The target is a bacterial cytidine deaminase: METKELINIALKARENAHAPYSNFKVGAAILCSSGKVYTGSNVESSSYGLTICAERVALVKALSEGETDFESIAVVSTPGASPCGACRQLLWDYTKDIPVYLSDLKMNFVERKLSVLLPYPFDNSQLISTNER

The starting binder is an antibody Fv: VH: EVQLVQSGAEVKKPGSSVKVSCKASGYTFRNGYISWVRQAPGQGLEWMGEINPKYGTTYYAQKFQGRVTITADESTSTAYMELSSLRSEDTAVYYCARVRPNRASGLLYWGQGTLVTVSS VL: NFMLTQPHSVSESPGKTVTISCTRSSGDIGELYVQWYQQRPGSAPTTVIYRDSRRLSGVPDRFSGSIDSSSNSASLTISGLKTEDEADYYCQSGEYTTNTRVFGGGTKLTVL

Backbone model:
């Protein structure tokens, strides 16, 4: 899949964003190793802790459909913003290191490794693996 | 099982052209990019170019721009690499390879290779 | 555009550990993903590592990949060396803005 093709899918997904409080609309598209793409858009709540980022929607949709391996994710917003910390960690938990494409609405984008966006992620290597003995 | 089966060895004269075929099976051909890599005797791997069979879009290494043509035929699930104006330094084994769904993640499945010998 | 430089050869005894380096000539090695391919004599290459450190299914866990920003290099590390690991090893990276792939020159691993 061409990188701009994935970004355009995320751009179209952004149209379904529900951002009444911030007016900050985000679209996401995650490419699976199967070749299938899952989309998401952000959904805001008046309780901000219940707000769900676009990239989180895309990932959990793919996981709930049985996908287990991922190739890349595109995230589209007006400024081409990076994912929030919680979304970076959740992506890491299920994808480890994948390319993240961060694009504005005009298809100006950068590629970032998830490992660069989250250089010190929490993972199983940080748990005391000998405590179960 | 993904398989890439290439055409047989060829012997060519300087100034001629060669067309190597790569028949794919075990997946939906139009959904996988095909890359071409060559290896001269005793030398390393050298990327030549690749094609997206879905749209026919091609990418070529600068060194081969103007001499290489990569095509794909969806009806036969076959990609082709044609190299023109052959010289003795084009003697090499030519490999096709299926690219991962994200092109940045490299090559996944390789053909068996096709020896092309250019001699006078 | 950039080059990837590998040592021409490395050798080590069975059971030991070897590291094969892949140094990027310009720009940051961590900017693009690095793949590693194995080529046994007389055979087509096979993929060992993709996206810096991910092992392809069926590759033994004694193979690992890493990136070192301070030396601007990628490394393939093979522990518990076996005679069957004797092969040529190539690193590969790409530049998405030019849609090109760059291979290192290759490293012949000899297991003595």
């Amino acid at each position: 899949m061409e990188t701009k093709e994935l970004i355009n899918i995320a751009l179209k997904a952004r149209e379904n964003a529900h951002a009444p409080y911030s007016n900050f609309k985000v679209g996401a598209a995650i490419l699976c190793s199967s070749g299938k793409v899952y989309t998401g858009s952000n959904v805001e709540s008046s309780s901000y802790g219940l707000t769900i980022c676009a990239e989180r929607v895309a990932l959990v949709k793919a996981l709930s459909e049985g996908e287990t391996d991922f190739e890349s994710i595109a995230v589209v917003s007006t400024p081409g913003a990076s994912p929030c910390g919680a979304c970076r960690q959740l992506l890491w938990d299920y994808t480890k290191d994948i390319p993240v494409y961060l694009s504005d609405l005009k298809m100006n984008f950068v590629e970032r490794k998830l490992s660069v966006l989250l250089p010190y992620p929490f993972d199983n290597s940080q748990l005391i693996s000998t405590n179960e003995r | 099982e993904v398989q890439l089966v290439q055409s047989g060895a060829e012997v060519k004269k300087p100034g001629s052209s060669v067309k190597v075929s790569c028949k794919a099976s075990g997946y939906t051909f139009r959904n996988g990019y095909i890359s071409w890599v060559r290896q001269a005797p005793g030398q390393g791997l050298e990327w030549m170019g690749e094609i997206n069979p879905k749209y026919g879009t091609t990418y070529y290494a600068q060194k081969f721009q103007g001499r290489v043509t990569i095509t794909a035929d969806e009806s036969t699930s076959t990609a082709y690499m044609e190299l023109s104006s052959l010289r003795s330094e084009d003697t090499a084994v030519y490999y096709c390879a299926r690219v991962r769904p994200n092109r940045a993640s490299g090559l996944l499945y390789w053909g068996q290779g096709t020896l092309v010998t250019v001699s006078s | 555009n950039f080059m990837l430089t590998q040592p021409h050869s490395v050798s080590e005894s069975p059971g030991k550990t070897v590291t094969i380096s892949c140094t990027r000539s310009s720009g940051d090695i961590g900017e693009l993903y690095v793949q590693w391919y194995q080529q046994r004599p007389g055979s087509a290459p096979t993929t060992v590592i993709y996206r810096d450190s991910r092992r392809l299914s069926g590759v033994p866990d004694r193979f690992s990949g890493s990136i070192d920003s301070s030396s601007n290099s990628a490394s393939l590390t093979i522990s518990g060396l076996k005679t069957e690991d004797e092969a040529d090893y190539y690193c590969q990276s790409g530049e998405y803005t030019t849609n090109t792939r760059v291979f290192g020159g290759g490293t012949k691993l000899t297991v003595l």

Numbering is sequential along each chain. Binder residues are marked VH or VL, and unmarked residues belong to the target. The site includes the N-terminal M1, E2 and E5, the loop at S33, the strand residue E71, the stretch from D97 to P99, and K113. Initially, VH covers the N-terminus, VL covers D97 and K113, and both reach E71.

All structures and binding effects described here are computed predictions, not laboratory measurements. Each round mutates the current lead, the best design so far, and mutations carry forward only when their variant takes the lead.

## Round 1

Problem: What does VL D52W/Y96H do to the starting design?

Solution: It is predicted to destabilize the complex greatly, leaving no reliable pose. VL D52 forms a salt bridge with K113, despite lying near the like-charged D97, and tryptophan cannot replace that charge. VL Y96 only grazes E111, so the lost aspartate is the likelier cause.

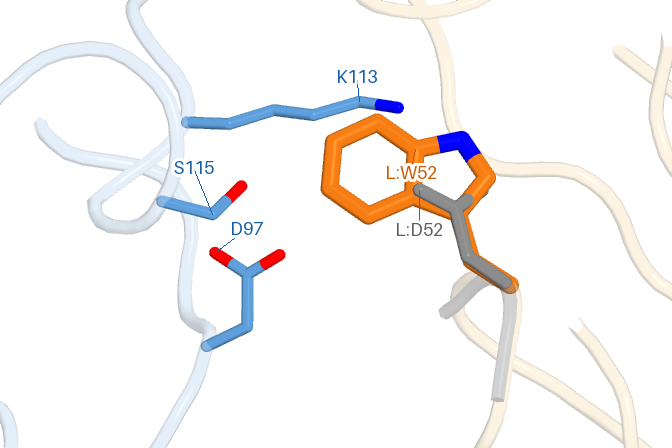
VL D52W is overlaid on the earlier pose near D97 and K113, with the old side chain gray, the new one orange and target residues blue. These views use one predicted model apiece and draw its polar contacts as dashes; the discussion ignores those that don't recur across predictions.

## Round 2

Problem: How does VL R54N/L56F fare?

Solution: The pair is predicted to be harmless, and the current lead stays. VL R54 brushes D69, T95 and K96, whereas asparagine rests against K96. Neither side chain at VL 56 makes lasting contact.

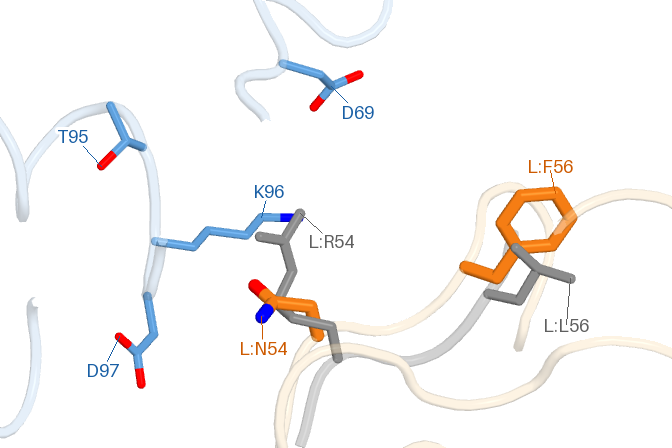
VL R54N/L56F is shown with D69, T95, K96 and D97.

## Round 3

Problem: What follows from VH A104V with VL Y33N?

Solution: The variant is far inferior by the score and cannot be placed with confidence. VL Y33 lies against D97, I98, P99 and K113, hydrogen bonding to D97 and the I98 backbone. Asparagine probably lacks the reach and surface to substitute. VH A104 has only a glancing contact with E111 to lose.

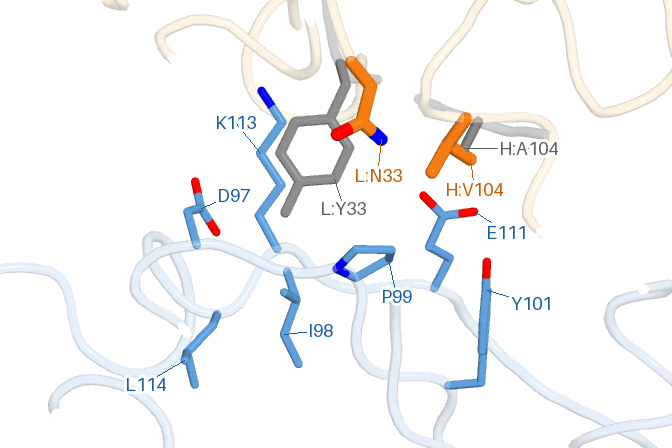
VL Y33N and VH A104V are overlaid on the earlier pose near D97, P99, E111 and K113.

## Round 4

Problem: How does VH T57I with VL R51M compare?

Solution: The modelled interface improves, and this becomes the current lead. Isoleucine at VH 57 packs against E2, which threonine hardly reaches. Methionine at VL 51 gives up a salt bridge to E71 and hydrogen bonds to the F70 and D97 backbones. Elsewhere, VH N31 gains contacts with S34 and G35. The gains may outweigh the lost bonds, but neither mutation can be credited alone.

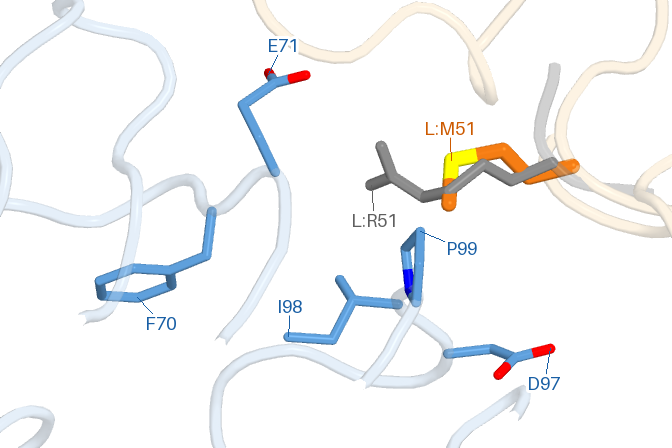
VL R51M is shown with F70, E71, D97 and I98.

## Round 5

Problem: What is the effect of VH Y33N/I57R?

Solution: It is predicted to be very harmful, and no dependable pose emerges. In the current lead, VH Y33 hydrogen bonds to E2 and the M1 backbone, while VH I57 rests on E2. Arginine might seem to suit that glutamate, but the pair probably disrupts a closely fitted hold on the N-terminus.

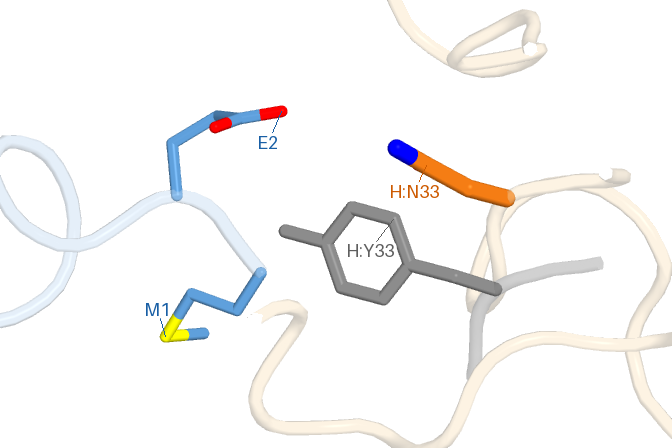
VH Y33N is shown with M1 and E2.

## Round 6

Problem: Where does VH R100F with VL I29D rank?

Solution: It is far inferior by the score, with its placement uncertain. VH R100 forms salt bridges with D69 and E71 and a hydrogen bond with S33, none of which phenylalanine can supply. VL I29 scarcely meets K113, though a charge there could disturb its own loop.

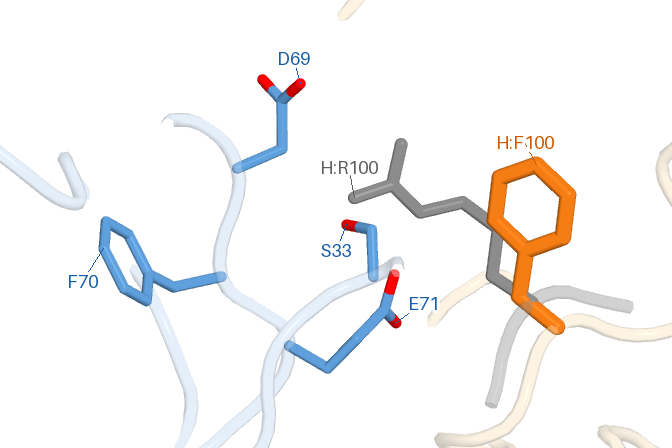
VH R100F is shown with S33, D69 and E71.

## Round 7

Problem: What happens with VH R100G and VL L32Y?

Solution: The modelled interface deteriorates. Glycine at VH 100 loses all of arginine's contacts, including both salt bridges. VL 32 keeps its hydrogen bond to K113, which uses the binder's backbone. The contacts point to the missing arginine, without clearing the tyrosine.

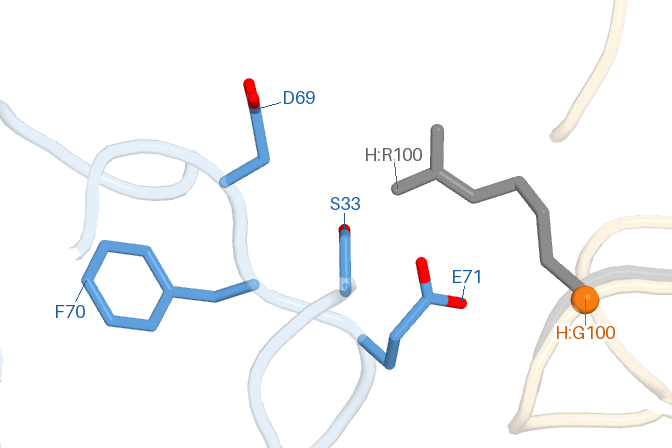
VH R100G is shown with S33, D69 and E71.

## Round 8

Problem: How does the complex respond to VH Y33K/R100L?

Solution: The pair is predicted to destabilize it severely, and no trustworthy pose remains. Leucine cannot pair with D69 or E71. Lysine could attract E2, but is unlikely to reproduce the way the rigid tyrosine bonds to both M1 and E2.

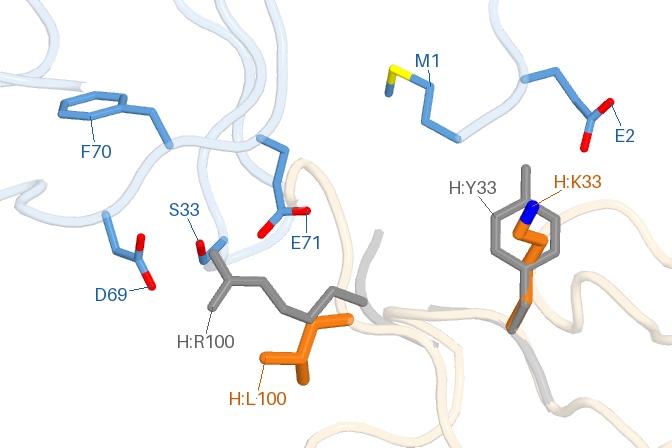
VH Y33K/R100L is overlaid on the earlier pose near M1, E2, D69 and E71.

## Round 9

Problem: What comes of VL L32Q/D52Q?

Solution: The variant is far inferior by the score and lacks a credible pose. The backbone bond from VL 32 to K113 should not require leucine. Glutamine at VL 52 removes the like charge near D97 but also the salt bridge to K113, suggesting that the attraction matters more than the repulsion.

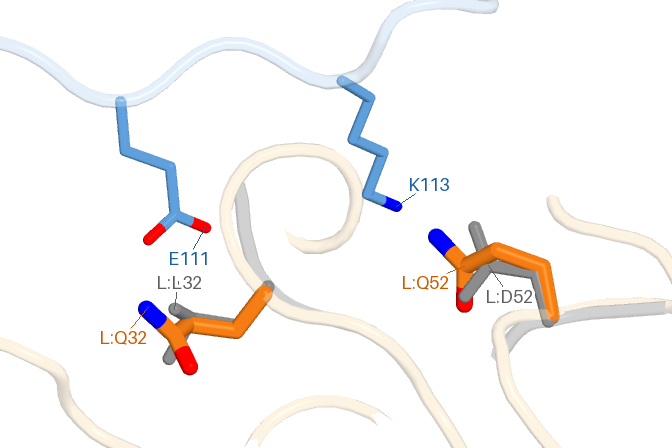
VL L32Q/D52Q is overlaid on the earlier pose near E111 and K113.

## Round 10

Problem: How does VL L32Y/R54N perform?

Solution: It is predicted to be harmful. VL 32 still bonds to K113, but asparagine at VL 54 loses arginine's hydrogen bonds to the T95 and D97 backbones. Those bonds are absent from the starting design, which may explain the tolerance in round 2. VL L32Y, shared with round 7, could also contribute.

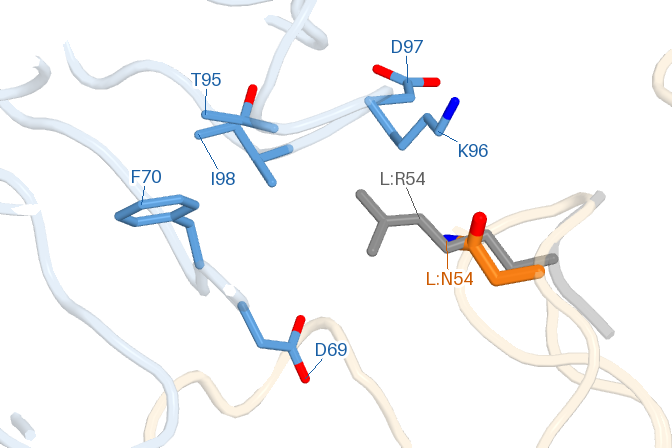
VL R54N is shown with T95, K96 and D97.

## Round 11

Problem: What does VH N52S with VL G30R do?

Solution: The modelled interface deteriorates sharply, with no convincing pose. VH N52 hydrogen bonds to E2, which the shorter serine may fail to reach. VL G30 bonds to K113 through its backbone, and arginine could alter that geometry. This round cannot separate the two effects.

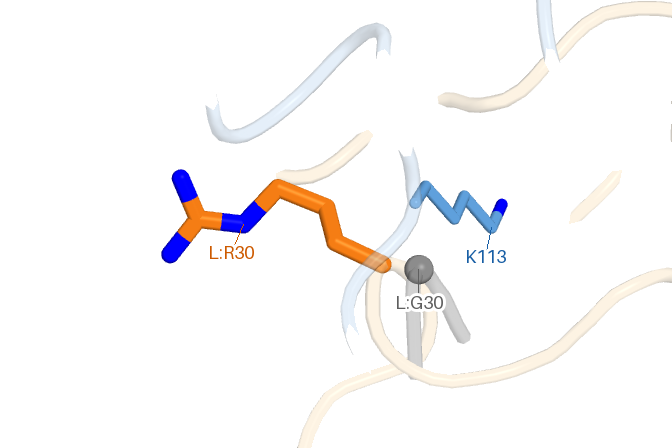
VL G30R is shown with K113.

## Round 12

Problem: How does VH K54I/P101V compare?

Solution: By the score, it is far inferior. Isoleucine at VH 54 loses the salt bridge to E5, and neighboring VH Y55 stops packing there. Valine at VH 101 retains the backbone bond to M1 and contacts with L31 and E71, though not S33. The loosened hold on E5 seems the larger loss.

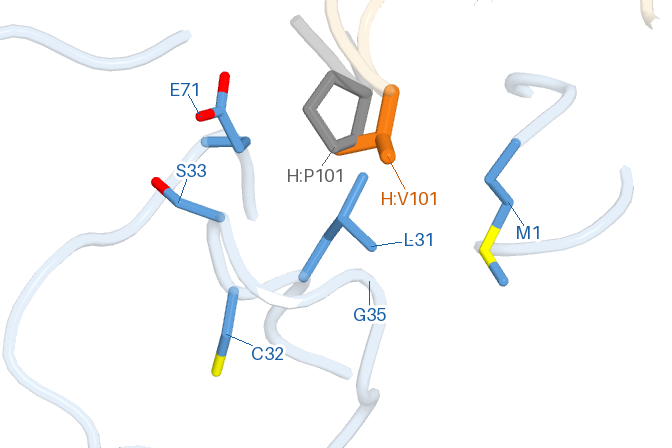
VH P101V is shown with M1, L31, S33 and E71.

## Round 13

Problem: What results from VH N52V with VL M51R?

Solution: The pair is predicted to be very harmful, leaving the pose unresolved. Valine cannot make the hydrogen bond from VH N52 to E2. Since arginine at VL 51 is compatible with the starting pose, suspicion falls mainly on the valine.

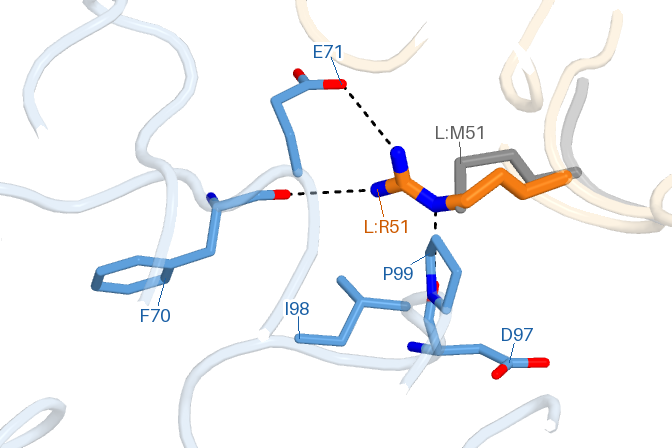
VL M51R is shown with F70, E71, D97 and I98.

## Round 14

Problem: Where does VH A104R with VL G30R rank?

Solution: It is superior by the score and becomes the current lead. VH A104 merely skims P99, whereas arginine lies against it and forms a salt bridge with E111, a plausible source of the gain. VL R30 loses glycine's backbone bond and only brushes K113 and V116. Its tolerance here suggests that VH N52S is the greater problem in round 11.

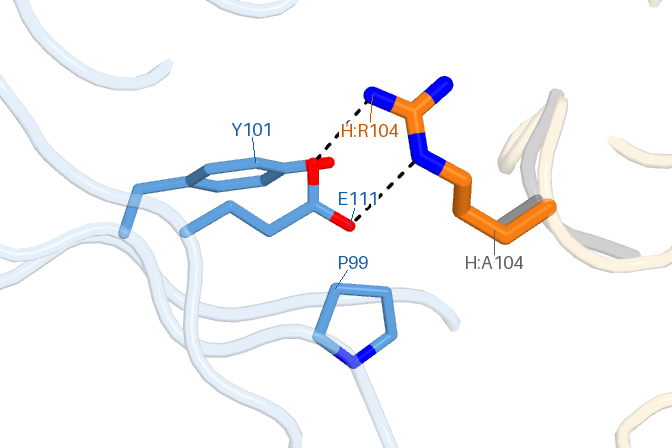
VH A104R is shown with P99, Y101 and E111.

## Round 15

Problem: What is the effect of VH P101M/R103P?

Solution: The pair is predicted to stabilize the complex and is carried forward. Methionine keeps the backbone bond to M1 and packs against M1, L31 and G35, a largely nonpolar patch that may suit its flexible side chain. Proline at VH 103 makes little contact but could stiffen the loop. The gain comes despite VH R100 losing its salt bridge to D69.

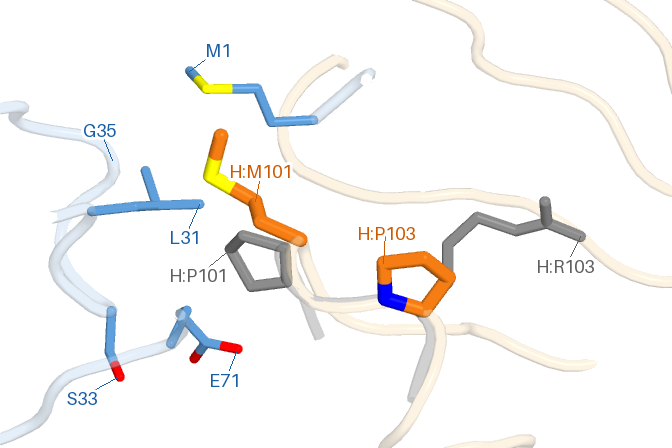
VH P101M/R103P is shown with M1, L31 and G35.

## Round 16

Problem: How does VH R100K with VL Y96F fare?

Solution: The modelled interface deteriorates. Lysine preserves the salt bridge to E71 but loses the hydrogen bond to S33, while VL F96 gains packing against E111. Charge alone may be insufficient at VH 100, where arginine's branched tip can serve two partners.

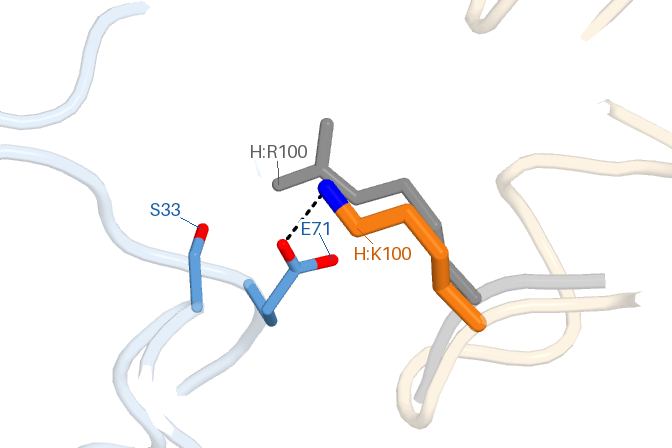
VH R100K is shown with S33 and E71.

## Round 17

Problem: What follows from VH Y33F/Y59F?

Solution: It is predicted to destabilize the complex greatly. Both tyrosines hydrogen bond to E2, and VH Y33 also bonds to the M1 backbone. Without their hydroxyls, neither ring stays in contact, and VH N52 and VH I57 release E2 too. At least one hydroxyl appears to hold this network together.

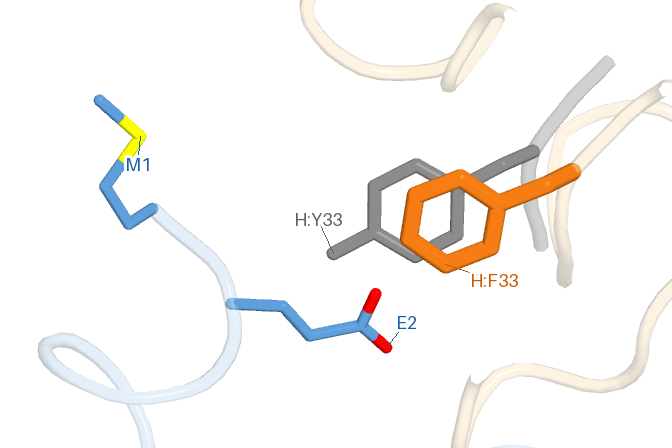
VH Y33F is shown with M1 and E2.

## What the predictions favor

The best design comes from round 15 and carries VH T57I/P101M/R103P/A104R and VL G30R/R51M. It is far superior to the start by the score, with a confidently predicted interface.

Its sequence is: VH: EVQLVQSGAEVKKPGSSVKVSCKASGYTFRNGYISWVRQAPGQGLEWMGEINPKYGITYYAQKFQGRVTITADESTSTAYMELSSLRSEDTAVYYCARVRMNPRSGLLYWGQGTLVTVSS VL: NFMLTQPHSVSESPGKTVTISCTRSSGDIRELYVQWYQQRPGSAPTTVIYMDSRRLSGVPDRFSGSIDSSSNSASLTISGLKTEDEADYYCQSGEYTTNTRVFGGGTKLTVL

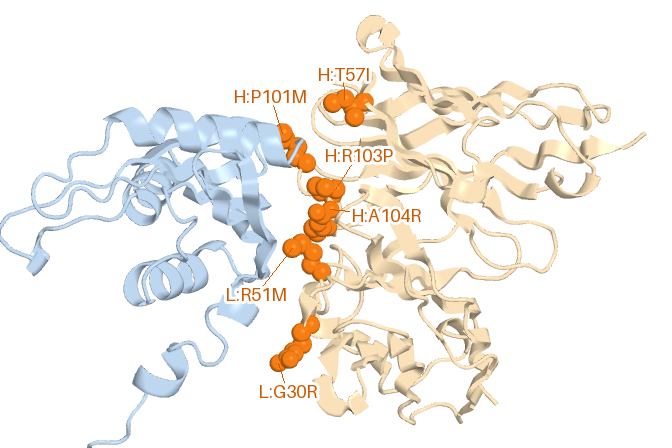
The final complex shows the target in pale blue, the binder in pale orange and side chains that differ from the start as orange spheres.

At the target's N-terminus, the predictions favor hydrogen bond donors around E2, supplied by VH Y33, VH N52 and VH Y59, with VH I57 packing alongside. They favor a positive charge at VH 54 for E5 and a long nonpolar side chain at VH 101 for M1 and L31.

Across the rest of the site, they favor arginine at VH 100 for S33 and E71, and at VH 104 for P99 and E111. VL Y33 supplies a hydrogen-bonding ring over D97 to P99, VL R54 reaches the D97 backbone, and VL D52 offers K113 a negative charge.

Because the mutations come in pairs, these individual preferences remain inferences. The predictions argue against stripping the donors around E2, neutralizing VH K54, VH R100 or VL D52, and shrinking VL Y33. Even conservative substitutions deserve caution where they remove a hydrogen bond.